# Substitutions in a minibinder against a Sulfobacillus MaoC family dehydratase

The starting design is a 64-residue minibinder that lays its third helix against a mostly helical patch of a MaoC family dehydratase from Sulfobacillus. Its N-terminal loop and the start of its first helix meet the same patch. All structures and effects on binding described here are computed, and none has been measured.

Target sequence: MYFEEFRPGTAYTLRPIEVTEQAILQFASVFDPQRIHLDPEFARKGPFGGLIASGYHTLSWVWSRWIEANVLGDESMGGPGLDRVEWLAPVRPGDTLTTVVTITSVRRSKSRPRGIVSMHFEVVNQDGTRVMAYDAAALVRLRPEEEG

Starting design: MRMLTARELLRIAKRVAKENRGKSDREVERAIRRELRRRGEPPIAAANLARVLLERIREEEAEQ

Computed backbone of the complex, before any changes:
Amino acid sequence: MYFEEFRPGTAYTLRPIEVTEQAILQFASVFDPQRIHLDPEFARKGPFGGLIASGYHTLSWVWSRWIEANVLGDESMGGPGLDRVEWLAPVRPGDTLTTVVTITSVRRSKSRPRGIVSMHFEVVNQDGTRVMAYDAAALVRLRPEEEG
Amino acid sequence: MRMLTARELLRIAKRVAKENRGKSDREVERAIRRELRRRGEPPIAAANLARVLLERIREEEAEQ
């Protein structure tokens, strides 16, 4: 979408994530190789009582569902960062995660021909428990002039 | 190509460790890493999994 198409208050419900042990192992073996993410018996004996996903896995997985929704699309020029990332509850094999992305603000850049779209991500599991929340911004292209 | 479960990975690692009985932990870990690579695990994943799997095996042996 071009910058001008975003409206504060608009919400998008993303395609659910089905969390599997195999996916947890695949991600963590590369990106977060801690035993609490790779060894179910070690994790079972620890404070979580079982294998859990890396918080970074949940973050990346949710972002992939957002990109799949194609709301930002090819008009996205990257983003300046994330803010207030909170991992609120463990993510476990067998969980179903549902994400709602809300457009929180829009602001046209004063110095560049682009806009800034701010978004809030709220992630809940099958029981309605919040597992993760964060804010992100995207830099988005302006609509081309029609005299093209 | 299918992803392996933790149970399947541990079974593979235990077989390799048995075949390399008497070798150093470093040697056994390398053997597990090579086997996981042969089964299609990327280099980084195979290295990290081999380390963690051998730790699991040694802990189980110590509990005997």

Each round is compared with the working design, the best so far, which is initially the starting design. Substituted residues always belong to the binder.

## Round 1: methionine in place of Arg51, aspartate in place of Glu55

On helix 3, Arg51 hydrogen-bonds to the backbone of target Pro33, and Glu55 lies against target Arg35 in a salt bridge. The variant ranks far lower and cannot be placed reliably on the target. Methionine cannot donate that hydrogen bond and aspartate has a shorter reach, so either could contribute.

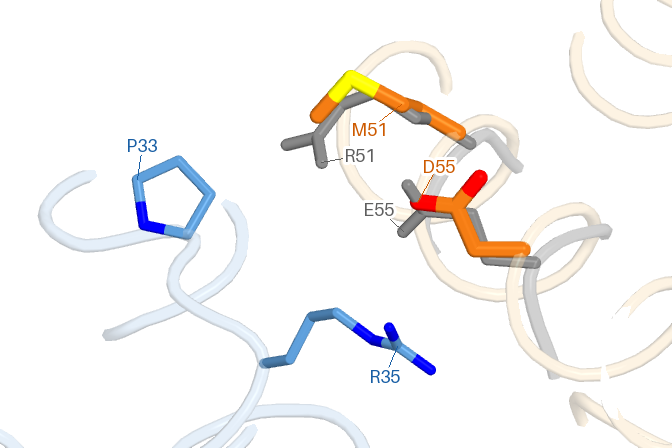
The Met51 and Asp55 substitutions beside target Pro33 and Arg35, with old side chains gray, new ones orange and target residues blue. Only one of the repeated predictions is pictured each time, with dashes for its possible hydrogen bonds; the description keeps to bonds found in a majority of the models.

## Round 2: leucine in place of Ile44, tyrosine in place of Leu49, leucine in place of Arg56

Along helix 3, Ile44 rests on target Val30 and Leu49 on target Ser29. Arg56 contacts target Asp39 and Glu41, pairing with the aspartate despite the nearby positive charges of target Arg35 and Lys45. Predicted binding is much weaker, and the binder's position becomes uncertain. Leaving a leucine among these charges is one plausible cause, though the substitutions cannot be separated.

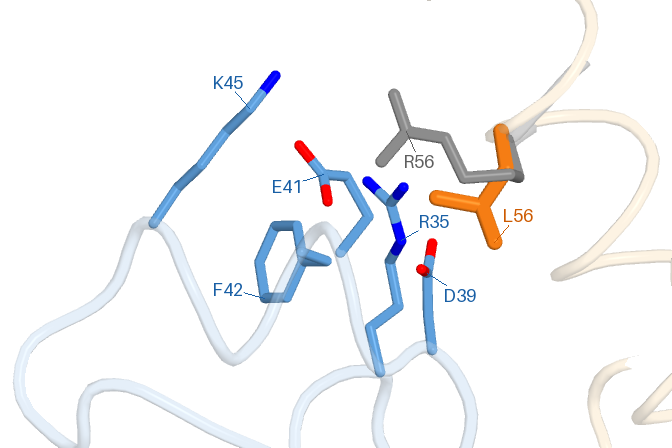
The Leu56 substitution, overlaid on the earlier pose, with target Arg35, Asp39, Glu41, Phe42 and Lys45.

## Round 3: tyrosine in place of Glu41

The binder's Glu41 sits in the loop before helix 3 and has no lasting contact with the target. The modelled interface deteriorates sharply, with no dependable binding geometry. The contacts do not explain this.

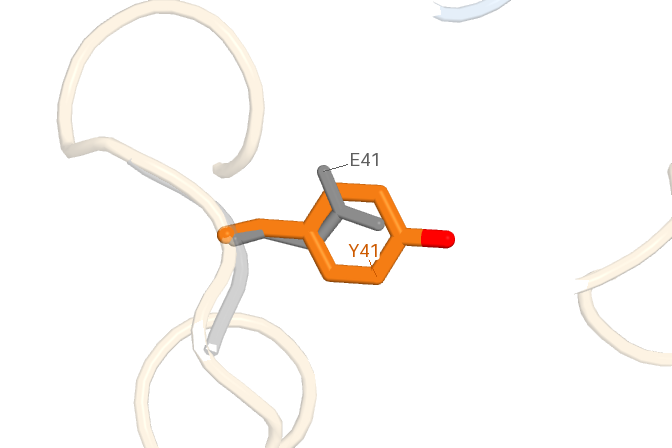
The Tyr41 substitution, overlaid on the earlier pose, with no target residue close enough to draw.

## Round 4: valine in place of Ala6, valine in place of Ile44, arginine in place of Leu49

Ala6, on helix 1, touches target Pro40 and hydrogen-bonds through its backbone to target Glu21. Ile44 and Leu49 meet target Val30 and Ser29, respectively. This combination ranks far lower and has no trustworthy placement. Branching at position 6, a shorter side chain at 44 or a charge at 49 could each disturb the fit.

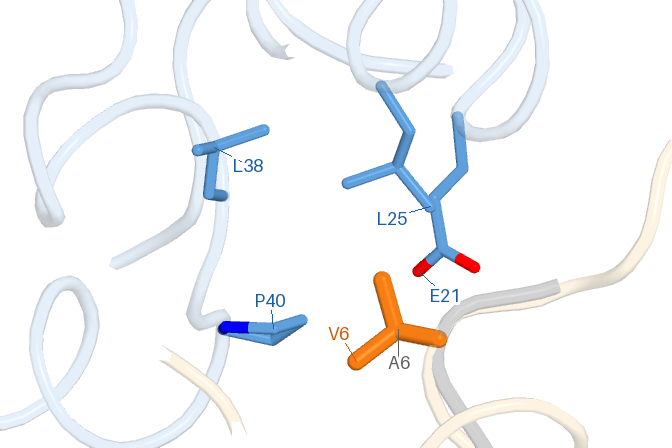
The Val6 substitution, overlaid on the earlier pose, with target Glu21, Leu25, Leu38 and Pro40.

## Round 5: valine in place of Ala45

The methyl group of Ala45, on helix 3, sits against target Ser29. Predicted affinity is much lower, and the model is unsure where the binder belongs. The helix probably approaches too closely here to accommodate two more methyl groups.

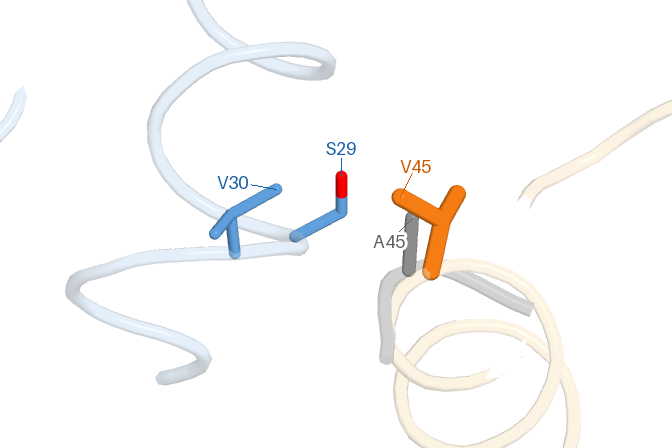
The Val45 substitution beside target Ser29 and Val30.

## Round 6: glutamate in place of Ala6

Ala6 lies between target Glu21 and Pro40. With this substitution alone, predicted binding is far weaker and no reliable arrangement emerges. The site likely suits something small, and a carboxylate may also repel target Glu21.

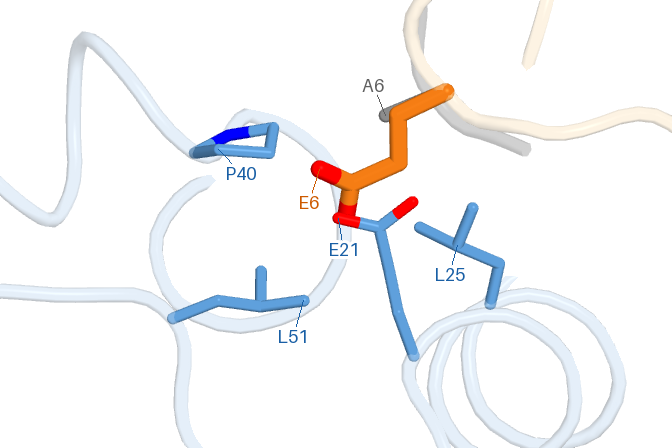
The Glu6 substitution, overlaid on the earlier pose, with target Glu21, Leu25, Pro40 and Leu51.

## Round 7: methionine in place of Ala6, aspartate in place of Glu59

Ala6 contacts target Glu21 and Pro40. Glu59, late in helix 3, forms a salt bridge with target Arg35 but lies near the like charge of target Asp39. The pair ranks far lower, leaving the binding geometry unresolved. Crowding at position 6 would fit the earlier rounds, although the aspartate's part is not isolated.

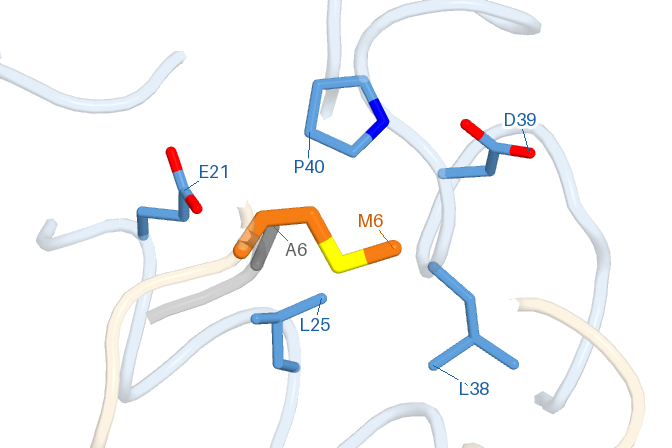
The Met6 substitution among target Glu21, Leu25, Leu38, Asp39 and Pro40.

## Round 8: isoleucine in place of Pro42, glutamine in place of Glu55, aspartate in place of Glu59

Pro42, in the loop before helix 3, makes no steady target contact. Glu55 and Glu59 both pair with target Arg35, and Glu59 is also close to target Asp39. The modelled interface improves, and this variant becomes the working design.

Ile42 grazes target Val30, Gln55 stays against target Arg35 without the charge pairing, and Asp59 keeps its salt bridge while escaping target Asp39. The binder's Arg51 loses its hydrogen bond to target Pro33. Less repulsion between acidic groups may explain the gain, but no single substitution can be credited.

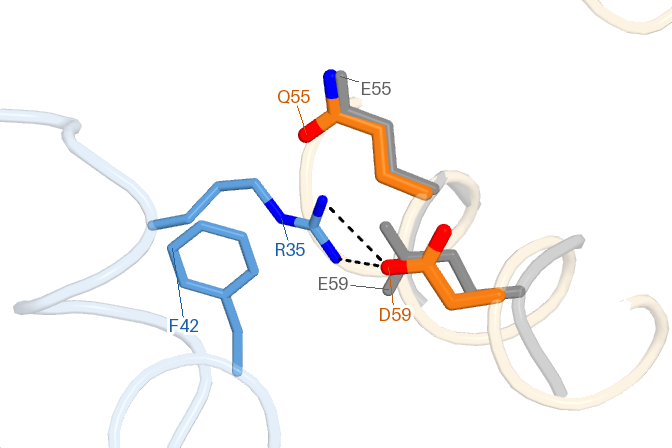
The Gln55 and Asp59 substitutions beside target Arg35 and Phe42.

## Round 9: glycine in place of Met1

Met1, at the tip of the N-terminal loop, has no persistent target contact. Predicted affinity is essentially unchanged, and the substitution is not kept. Gly1 is equally detached, so this side chain appears dispensable.

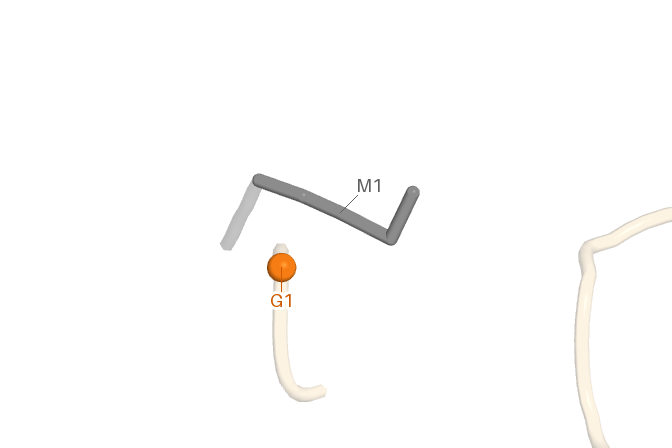
The Gly1 substitution, with no target residue close enough to draw.

## Round 10: glycine in place of Ala6, lysine in place of Arg56, proline in place of Glu63

Ala6 meets target Glu21 and Pro40, Arg56 pairs with target Asp39, and Glu63, at the end of helix 3, pairs with target Lys45. Predicted binding is much weaker, with no credible placement. Glycine removes a contacting methyl group, lysine offers fewer hydrogen-bond donors, and proline removes a charge and strains helices. Any of these may matter.

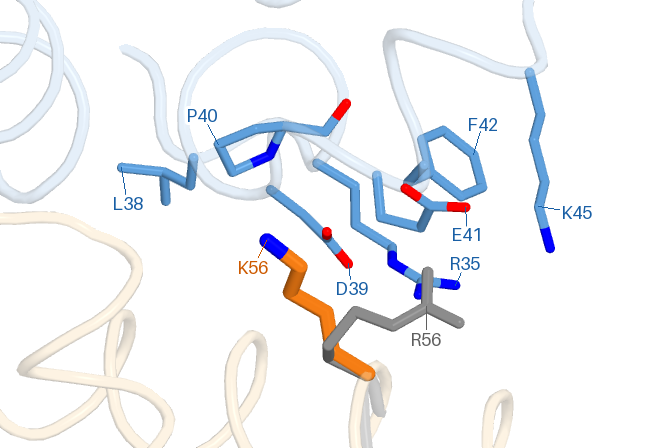
The Lys56 substitution, overlaid on the earlier pose, with target Arg35, Asp39, Glu41, Lys45 and their neighbours.

## Round 11: glutamine in place of Leu4, serine in place of Leu49

Leu4, in the N-terminal loop, brushes target Gln22 and Leu25, while Leu49 rests on target Ser29. The variant ranks about level with the working design and is set aside.

Gln4 keeps the light contacts, and Ser49 only just reaches target Ser29, which the binder's Asn48 now also lies against. The binder's Met3 and Thr5 lose contact with target Gln26 and Gln22, respectively. Neither leucine seems essential, perhaps because Asn48 compensates.

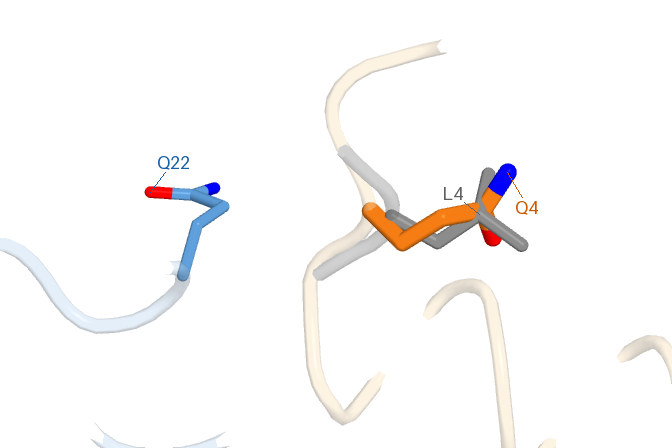
The Gln4 substitution beside target Gln22.

## Round 12: glycine in place of Ala6, leucine in place of Asp59

Ala6 touches target Glu21 and Pro40, and Asp59 supplies the remaining salt bridge to target Arg35. The modelled interface deteriorates badly, and the binder's position is in doubt. A more flexible start to helix 1, the loss of charge pairing, or both could be responsible.

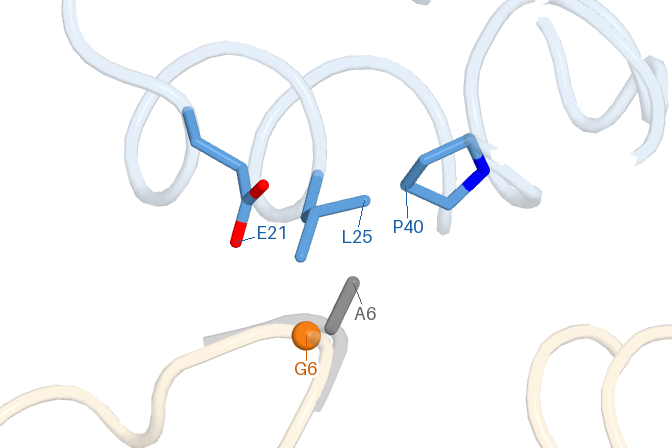
The Gly6 substitution, overlaid on the earlier pose, with target Glu21, Leu25 and Pro40.

## Round 13: tyrosine in place of Glu41

The binder's Glu41, now next to Ile42, still lacks a steady target contact. Predicted affinity is higher, and Tyr41 joins the working design.

The tyrosine makes no lasting contact either, although the binder's Met3 gains one with target Leu25. The effect is presumably indirect. Since the same substitution ranks far lower in round 3, its value appears to depend on the round 8 substitutions.

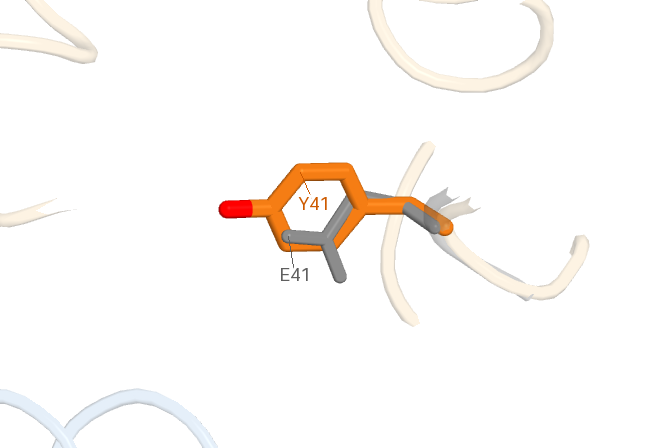
The Tyr41 substitution, with no target residue close enough to draw.

## Round 14: glycine in place of Val52, glutamine in place of Glu63

Val52, midway along helix 3, nestles against target Arg35 and Leu38, and Glu63 pairs with target Lys45. The variant ranks far lower and cannot be positioned with confidence. It gives up both a nonpolar contact and a charge, and either loss could account for this.

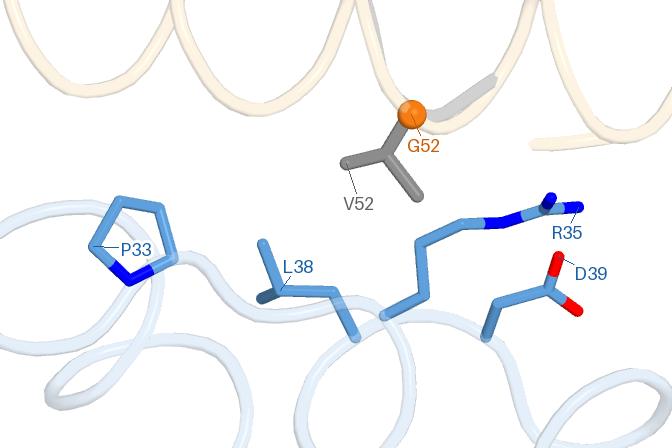
The Gly52 substitution, overlaid on the earlier pose, with target Pro33, Arg35, Leu38 and Asp39.

## Round 15: leucine in place of Val52

Val52 fills the space beside target Arg35 and Leu38. With leucine there, predicted binding is weaker. Leu52 touches the same residues, so the contacts alone do not explain the drop. Its longer shape, branching farther from the backbone, may fit less well.

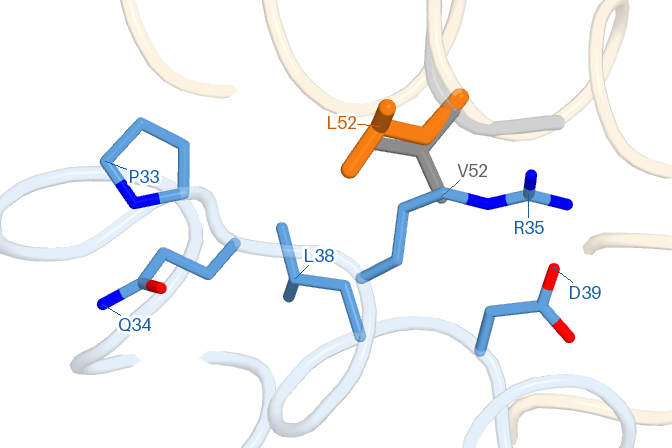
The Leu52 substitution among target Pro33, Gln34, Arg35, Leu38 and Asp39.

## Round 16: lysine in place of Met3, isoleucine in place of Val52

Met3, in the N-terminal loop, spans target Gln22, Leu25 and Gln26, while Val52 meets target Arg35 and Leu38. Predicted affinity holds roughly steady, and the working design stays. Lys3 retains only target Gln22, whereas Ile52 keeps both partners. Isoleucine shares valine's branching near the backbone, which may suit this site, although the two substitutions could be offsetting each other.

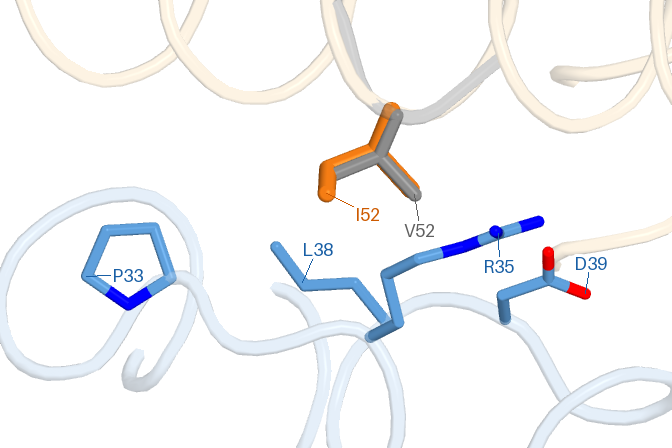
The Ile52 substitution among target Pro33, Arg35, Leu38 and Asp39.

## Round 17: proline in place of Arg51, phenylalanine in place of Asp59, aspartate in place of Glu63

Arg51 now only skims target Pro33, while Asp59 and Glu63 form salt bridges with target Arg35 and Lys45, respectively. The modelled interface deteriorates greatly. Pro51 and Asp63 make no steady contacts, Phe59 merely brushes target Lys45, and the binder's Ala45 leaves target Ser29. The lost salt bridges and a mid-helix proline are both likely contributors.

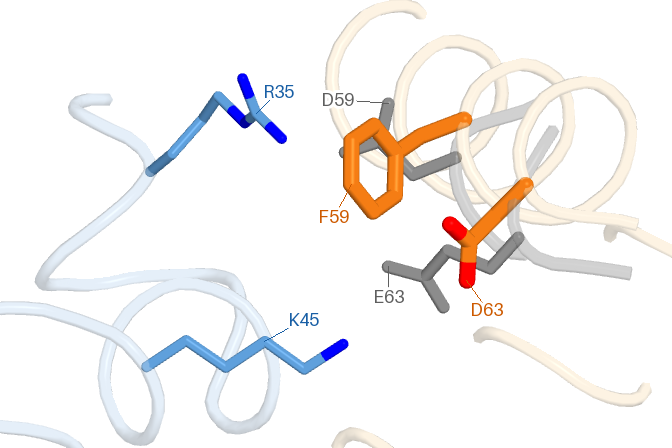
The Phe59 and Asp63 substitutions beside target Arg35 and Lys45.

## Round 18: threonine in place of Arg56

Arg56 stretches across target Asp39 and Glu41, forming a salt bridge with the former, near target Arg35 and Lys45. Predicted affinity is far lower. Thr56 touches and hydrogen-bonds to target Asp39 but loses the salt bridge and no longer reaches target Glu41. Arginine's reach and charge together seem to outweigh repulsion from its positive neighbours.

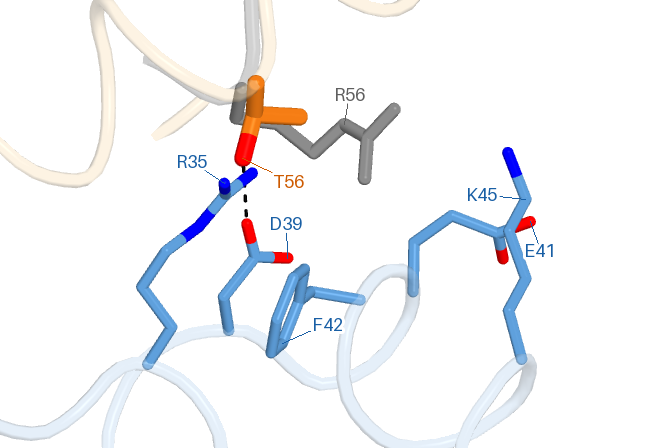
The Thr56 substitution among target Arg35, Asp39, Glu41, Phe42 and Lys45.

## Round 19: glycine in place of Met1, serine in place of Thr5

In the N-terminal loop, Met1 makes no steady target contact and Thr5 leans on target Gln22. The variant ranks higher and becomes the working design.

Gly1 remains free, while Ser5 lightly touches target Glu21, Gln22 and Leu25. The smaller residue may let the loop settle more comfortably. The neutral result for Gly1 in round 9 points toward the serine, but that comparison lacks Tyr41, so the attribution is tentative.

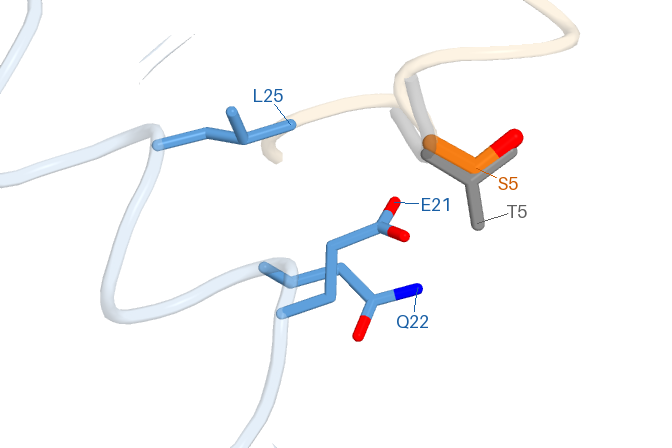
The Ser5 substitution beside target Glu21, Gln22 and Leu25.

## The resulting design

The best design overall carries Gly1, Ser5, Tyr41, Ile42, Gln55 and Asp59. It ranks far higher than the starting design, and its interface is predicted with confidence. The hydrogen bond from its Arg51 to target Pro33 is present again.

Final design: GRMLSARELLRIAKRVAKENRGKSDREVERAIRRELRRRGYIPIAAANLARVLLQRIRDEEAEQ

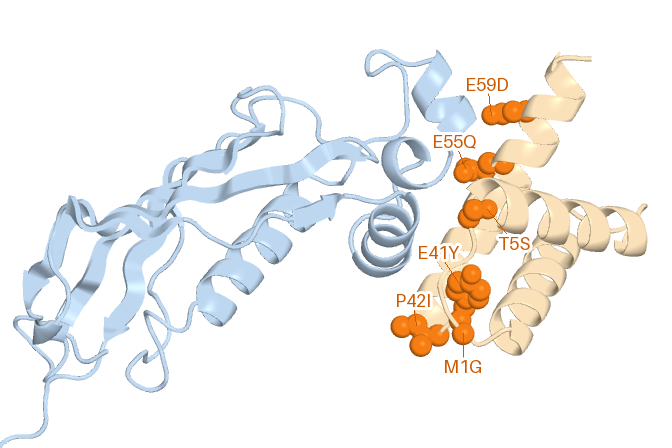
The whole final complex, with the target pale blue, the binder pale orange and side chains that differ from the start as orange spheres.

## What this target wants from a binder

The predictions favor alanine at two close approaches: binder position 6, by target Glu21 and Pro40, and position 45, by target Ser29. Along helix 3, Ile44 covers target Val30, and Asn48 and Arg51 hydrogen-bond to the target's backbone, though none is tested alone. Position 52 favors valine, or possibly isoleucine, against target Arg35 and Leu38.

At the charged end of the patch, the favored arrangement is Arg56 facing target Asp39 and Glu41, Asp59 paired with target Arg35, and Glu63 paired with target Lys45, with neutral Gln55 alongside. Binder positions 1, 3, 4 and 49 appear more forgiving, although the bulkier or charged residues tried at 49 occur only in much lower-ranking variants.

The predictions argue against enlarging either alanine, putting leucine at 52 or shortening Arg56. Less directly, they disfavor glycine at 6 or 52, proline in helix 3, and removing the acids at 59 and 63. Loop substitutions such as Tyr41 can matter without touching the target, and their predicted effect can reverse as the rest of the binder changes.